# Mutating a minibinder against a non-ribosomal peptide synthase

The site on this actinomycete non-ribosomal peptide synthase posed a problem of mixed chemistry. Exposed leucine and valine side chains lay among acidic and basic ones, so a binder had to cover nonpolar surface without stranding the neighboring charges. All structures and effects on binding described here came from computation rather than experiment.

Target sequence: MSQDIDKVQQFVAETLQTRFDIGPDDLTPGSTLRDLKIDSLGGVELSLVLKKQYGVQFVAGEISVDFTTADIAELVRQKLPEPQDAVS

Starting binder, 92 residues: SEEEFIKKFAEQVTLVRSILKRLKEKGEKIPGLSKAEFNEAQYIYNALYEQLKIYKKAGKKKRKKISKKLIKFYSENPDLFSYWFSEVLKHQ

Structure prediction before any mutation:
């Protein structure tokens, strides 16, 4: 629903393709980091990319190998400040 | 060599990880390091430690793959290994 989460998910997907050499056909909406052969150090590398791009920081256990790109994007969104006066 | 790098790297990672774990258990902080930076360091060093455990149990082909990955990570993230290592060792 949010414009920002779609952009974050796109950035996560692009990062997986460019830095982890994931082919576009291998990266589906349901693909988890585990399905893509990304281990815990890969999760750390992703967290550092997200820190540079969005200023967010992660702790152990937050990025799971069972997460999809949507799950990671939601995690980033939760760490970003929300706009005031959001329509309810 | 790659084996010499990994041996020294493993010693450093193991030491830093153990100090960070002790400091967290005691509720102590490293001066100049925010809570967020401390938690991030724990996350990173725990992941490195797990990689090294896999390395210890791996065969030669997998060890070579892991060592290349760790060398690349080390070279791409110098602040993680110069600053944090130095500051953490002060709490040995």
């Amino acid at each position: 629903m949010s414009q920002d989460i779609d952009k974050v998910q796109q950035f996560v997907a692009e990062t997986l393709q460019t830095r982890f050499d994931i082919g576009p056909d291998d990266l589906t909406p349901g693909s988890t980091l585990r399905d893509l052969k990304i281990d815990s150090l890969g999760g750390v590398e992703l967290s550092l990319v997200l820190k540079k791009q969005y200023g967010v920081q992660f702790v152990a256990g937050e990025i799971s190998v069972d997460f999809t790109t949507a799950d990671i994007a939601e995690l980033v969104r939760q760490k970003l400040p929300e706009p005031q006066d959001a329509v309810s | 060599s790659e084996e010499e790098f990994i041996k020294k790297f493993a010693e450093q990672v193991t030491l830093v990880r153990s100090i960070l774990k002790r400091l967290k258990e005691k509720g102590e902080k490293i001066p100049g390091l925010s809570k967020a930076e401390f938690n991030e360091a724990q996350y990173i060093y725990n992941a490195l430690y797990e990689q090294l455990k896999i390395y210890k149990k791996a065969g030669k082909k997998k060890r070579k793959k892991i060592s290349k990955k760790l060398i690349k990570f080390y070279s791409e993230n110098p602040d993680l290994f110069s600053y944090w290592f130095s500051e953490v060792l002060k709490h040995q």

Each design added mutations to the template, meaning the best binder so far. Mutation names always refer to the binder.

## The face formed by helices 2 and 3

The design p.Glu40Leu + p.Leu48Met + p.Glu50Asp was predicted to destabilize the complex severely. Binder Glu40 had formed a salt bridge with target Lys51 and a hydrogen bond with target Gln57, while the other two positions only grazed the target. Leucine could supply neither bond, but without a reliable model of the mutant complex, the cause remained uncertain.

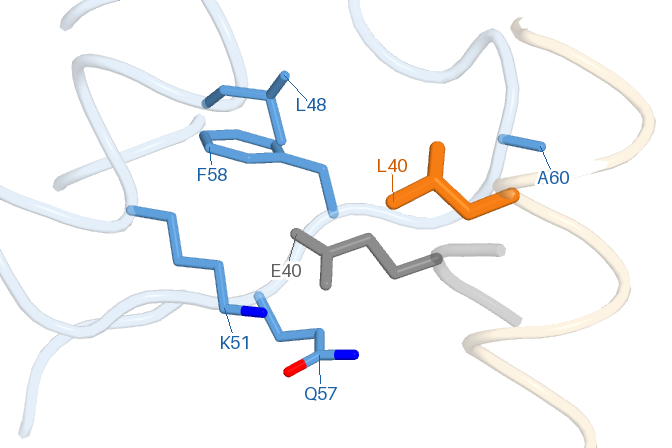
p.Glu40Leu near target Lys51 and Gln57, with the old side chain gray, the new one orange and target residues blue. Here and below, any dashes link polar atoms that lie close in one sampled model; a bond that most other predictions lack is treated as absent in the text.

Predicted affinity also fell sharply with p.Tyr43Leu + p.Leu48Lys + p.Glu76Asn, and no dependable binding geometry emerged. Binder Tyr43 had hydrogen-bonded to the backbone of target Gly43 and packed against target Val44, Phe58, Val59 and Ala60. Losing that ring, or adding a charge beside target Leu41, may have outweighed any relief from removing binder Glu76, an acid close to target Glu45.

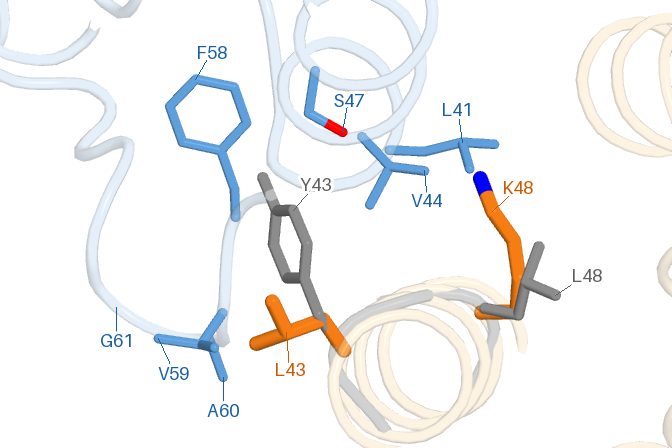
p.Tyr43Leu + p.Leu48Lys, overlaid on the earlier pose, near target Leu41, Val44 and Phe58.

The combination p.Glu40Gly + p.Tyr43Phe + p.Glu50Leu was expected to hurt badly, and its placement was again unresolved. Phenylalanine kept the ring but lacked the hydroxyl that had reached target Gly43. Glycine removed the link to target Lys51 and may also have loosened helix 2.

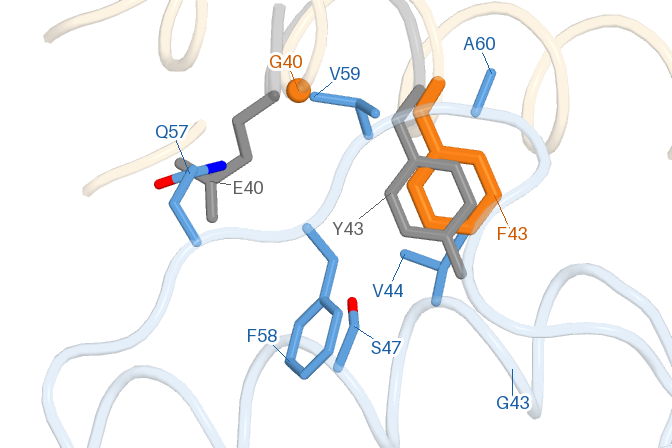
p.Tyr43Phe + p.Glu40Gly near target Gly43, Val44 and Gln57.

With p.Ile6Ala + p.Ala36Gln, predicted affinity was essentially unchanged. Binder position 6 made no persistent contact, and glutamine packed against target Gln57, which alanine had only brushed. The template was retained.

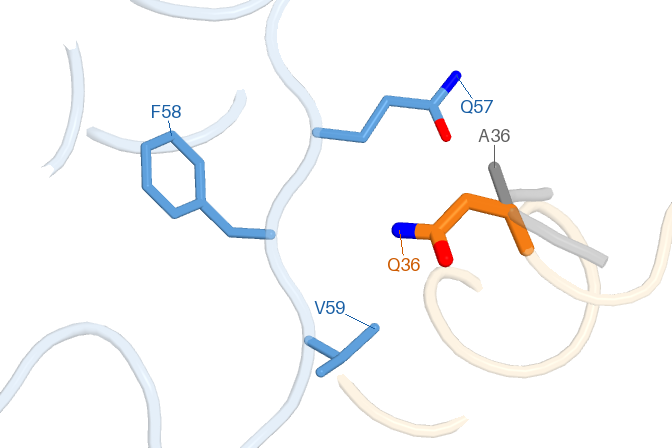
p.Ala36Gln near target Gln57, Phe58 and Val59.

The pair p.Tyr43Lys + p.Phe73Ala was predicted to destabilize the complex greatly, leaving no credible arrangement. Binder Phe73 had covered target Leu41, Val44, Glu45 and Leu48. Replacing both rings probably stripped away much of the nonpolar contact.

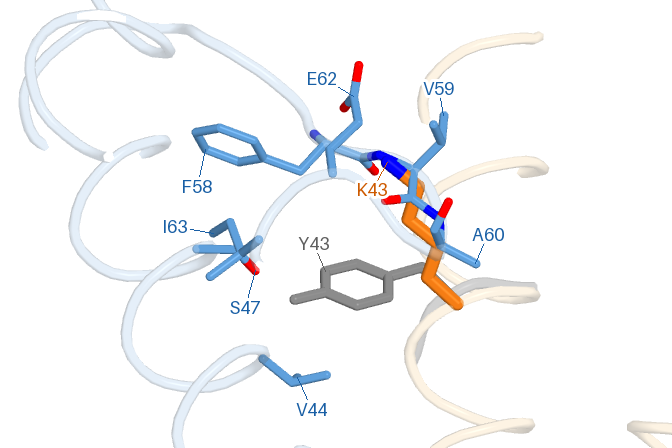
p.Tyr43Lys, overlaid on the earlier pose, near target Val44, Phe58 and Ala60.

A large decrease in predicted affinity followed p.Glu40Leu + p.Ala47Arg + p.Phe73Val, which could not be placed reliably either. Binder Ala47 had sat against target Ser40, where arginine might not fit. Valine offered less surface than phenylalanine, and leucine lacked the polar bonds of binder Glu40.

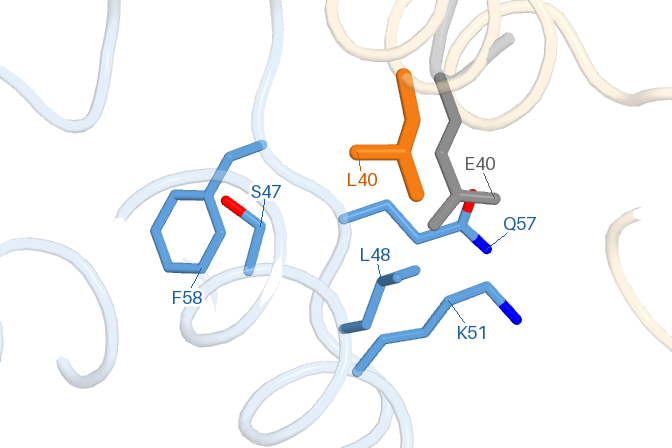
p.Glu40Leu near target Leu48, Lys51 and Gln57.

The mutations p.Glu40Ile + p.Leu48Ile + p.Glu50Asp were expected to hurt, although a defined complex survived. Binder Ile40 packed on target Phe58 in place of the bonds to target Lys51 and Gln57, and binder Tyr43 lost its hydrogen bond. Binder Ile48 still skimmed target Leu41, while binder Asp50 lost touch with the target. The new packing apparently did not offset these changes.

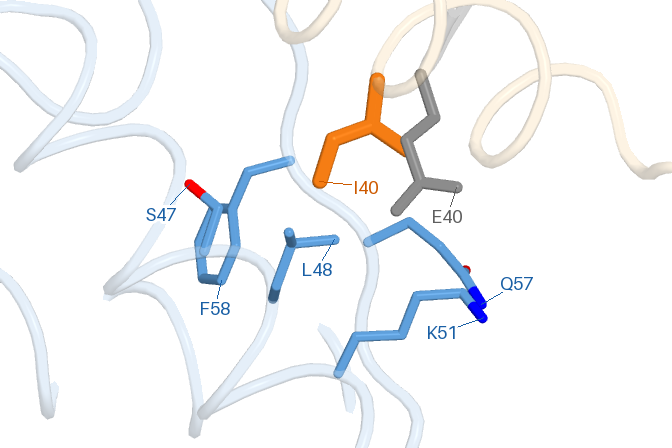
p.Glu40Ile near target Lys51, Gln57 and Phe58.

For p.Ile44Leu + p.Gln51Trp + p.Phe73Lys, predicted affinity dropped steeply and no trustworthy complex was obtained. Binder Ile44 had rested on target Val44, and binder Gln51 had hydrogen-bonded to target Asp39 while touching target Leu41. Bulky tryptophan and a charged lysine over the nonpolar patch were both plausible causes.

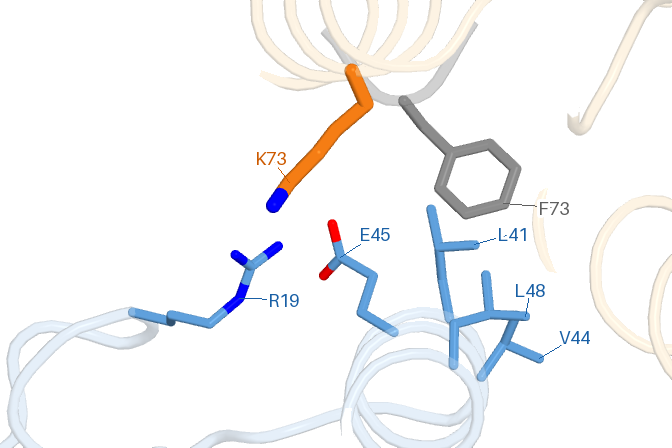
p.Phe73Lys, overlaid on the earlier pose, near target Leu41, Val44, Glu45 and Leu48.

## The charged rim

The design p.Glu40Gln + p.Lys69Arg + p.Lys72Arg was predicted to stabilize the complex and became the template. Binder Lys69 had paired with target Asp39, whereas arginine bridged both target Asp39 and Glu45, probably helped by its broad guanidinium group. Binder Arg72 packed against target Arg19 despite their like charges.

Binder Gln40 made only glancing contacts, and binder Tyr43 gave up its hydrogen bond and exchanged target Val59 for Gly61. Neither that bond nor the old salt bridge to target Lys51 was therefore indispensable. Binder Ala47 also reached target Leu41, and binder Glu76 gained a backbone hydrogen bond with target Lys52. No single mutation could be credited.

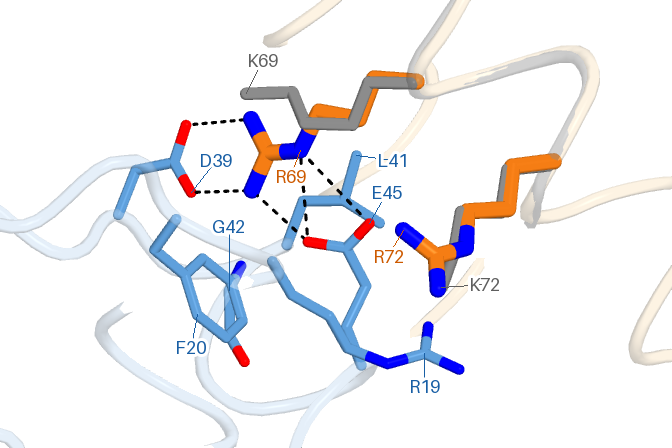
p.Lys69Arg + p.Lys72Arg near target Arg19, Asp39 and Glu45, with the old binder overlaid on the new pose.

Predicted affinity increased with p.Asn39Asp + p.Phe81Leu, and both mutations were carried forward. Binder position 39 still only brushed target Ala60, and position 81 had no lasting contact. Binder Leu80, however, now packed on target Leu48, suggesting an indirect effect through helix 4.

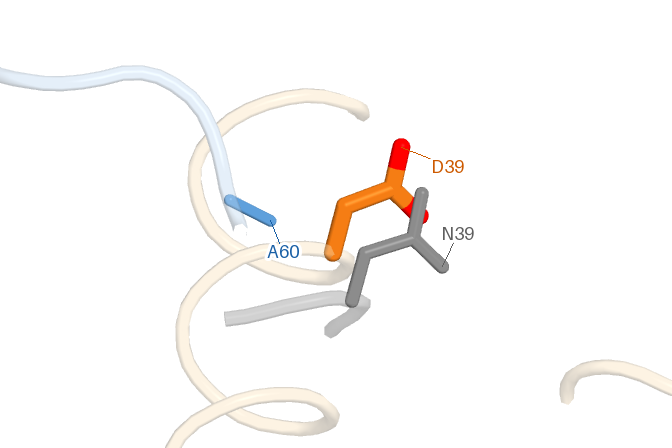
p.Asn39Asp beside target Ala60.

Introducing p.Asp39Arg + p.Gln40Arg + p.Glu76Met was expected to hurt. Binder Glu76 had by now formed a salt bridge with target Arg19, which methionine reduced to packing. Binder Arg40 hydrogen-bonded to the backbone of target Phe58 but lay near the positive charge of target Lys51, while binder Arg39 stayed peripheral. Poorer charge matching was a likely explanation.

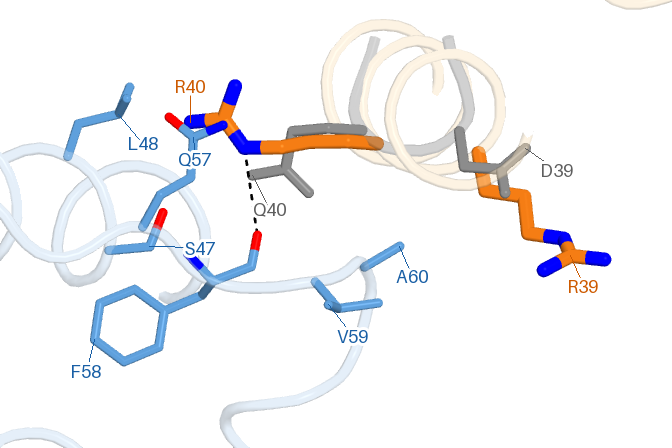
p.Gln40Arg + p.Asp39Arg near target Gln57, Phe58 and Ala60.

The pair p.Ile44Val + p.Arg69Glu was predicted to destabilize the complex. Valine kept the contact with target Val44 and added target Leu48. Glutamate, however, replaced the salt bridges to target Asp39 and Glu45 with like-charge neighbors, the more probable source of the loss.

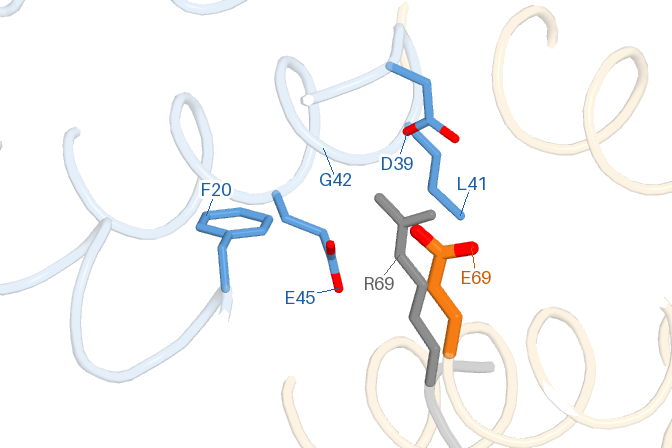
p.Arg69Glu near target Asp39, Leu41 and Glu45.

Predicted affinity held roughly steady with p.Gln40Lys + p.Leu70Ile + p.Asn77Val, so the template stood. Binder Lys40 hydrogen-bonded to the backbone of target Phe58, and binder Val77 packed on target Leu48. These gains may have been cancelled as binder Leu80 left that leucine, binder Glu76 lost its bond with target Lys52, and binder position 70 drew away from target Leu41.

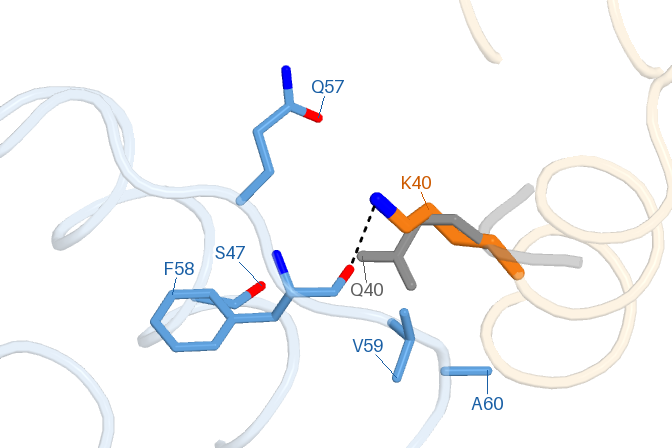
p.Gln40Lys near target Gln57, Phe58 and Val59.

## The nonpolar patch and surrounding positions

The mutations p.Ile44Ser + p.Arg72Ser decreased predicted affinity. Binder Ser44 still touched target Val44, but a small polar group presumably covered it less well. Binder Ser72 no longer reached target Arg19, so removing that like-charge pair also removed packing.

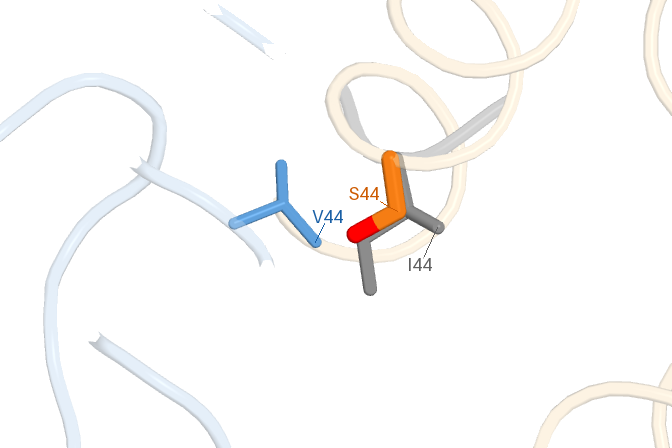
p.Ile44Ser beside target Val44.

The design p.Tyr43Leu + p.Arg72His was expected to hurt. Leucine retained target Val44 and Ala60 but lost target Gly61, and histidine only grazed target Arg19. Both shorter side chains seemed to cover less of the target.

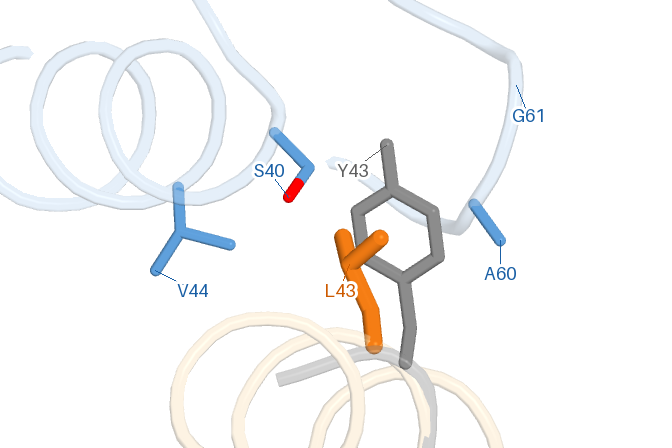
p.Tyr43Leu near target Val44, Ala60 and Gly61.

With p.Asp39Glu + p.Leu48Met + p.Leu70Met, the complex was predicted to be destabilized. Packing on target Leu41 passed from binder position 48 to position 70, and binder Leu80 lost target Leu48. Binder Glu39 remained marginal. Flexible methionines may have fitted this surface less snugly than leucines.

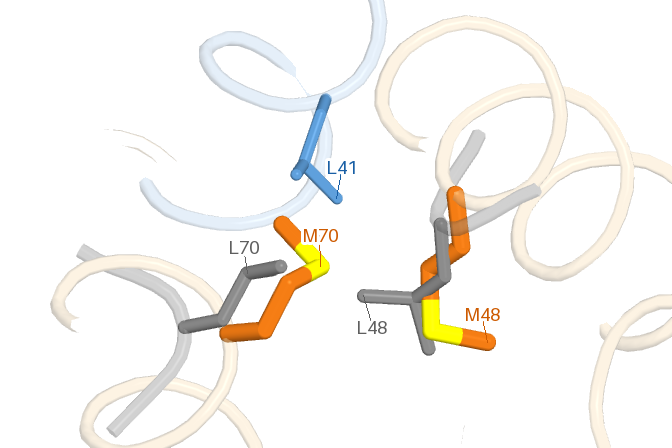
p.Leu48Met + p.Leu70Met around target Leu41.

Predicted affinity decreased for p.Tyr43Phe + p.Glu76Arg + p.Leu80Gly. Phenylalanine still packed well, trading target Gly61 for Val59. Binder Arg76 put a like charge beside target Arg19 in place of the salt bridge, and binder Arg72 lost contact there. Glycine left target Leu48 less covered. The charge reversal and the lost leucine were the likelier liabilities.

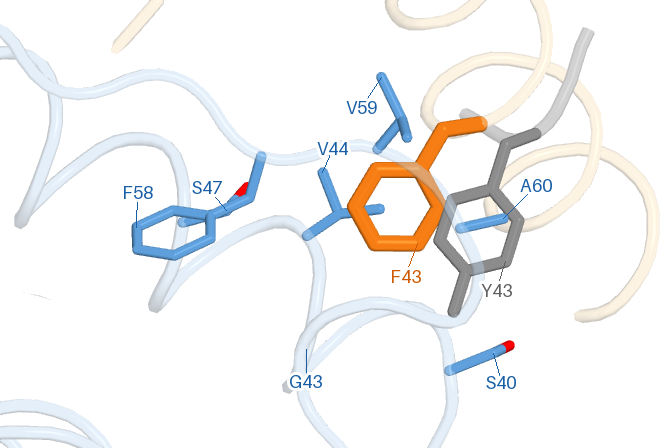
p.Tyr43Phe near target Val44, Val59 and Ala60.

The combination p.Leu33Met + p.Tyr45Phe + p.Trp84Ile was expected to help and became the template. None of these positions touched the target consistently before or after mutation, so the contacts did not explain the gain.

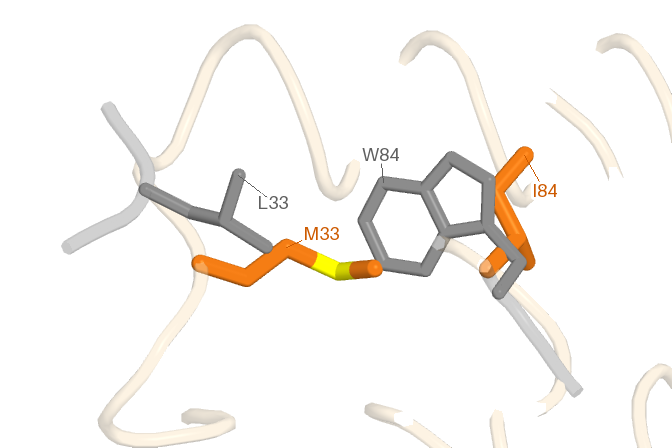
p.Leu33Met + p.Trp84Ile, with no target residue near enough to be drawn.

## The interface as a whole

The best design was p.Leu33Met + p.Asn39Asp + p.Glu40Gln + p.Tyr45Phe + p.Lys69Arg + p.Lys72Arg + p.Phe81Leu + p.Trp84Ile. Its predicted affinity was far above that of the starting binder, and its interface was modelled with confidence.

Final sequence: SEEEFIKKFAEQVTLVRSILKRLKEKGEKIPGMSKAEFDQAQYIFNALYEQLKIYKKAGKKKRKKISKRLIRFYSENPDLLSYIFSEVLKHQ

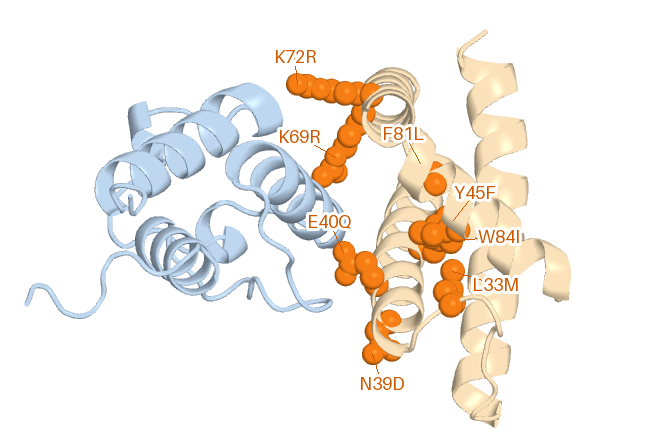
The final complex, with the target pale blue, the binder pale orange and side chains differing from the start as orange spheres.

The predictions favored nonpolar cover for target Leu41, Val44 and Leu48. Binder Phe73 spanned this patch, supported by Ile44, Leu48, Gln51 and Leu80. Binder Tyr43 extended the cover to target Ala60 and Gly61, and a small Ala47 fitted against target Ser40 and Leu41. At the rim, the favored pattern was binder Arg69 facing target Asp39 and Glu45, with binder Glu76 and the long Arg72 against target Arg19. Binder position 40 tolerated glutamine or lysine without a salt bridge.

Because mutations came in groups, these assignments remained inferences. The predictions argued against replacing the rings at binder positions 43 and 73, placing small polar or charged groups on the nonpolar patch, crowding position 47, and reversing the charge at position 69 or 76.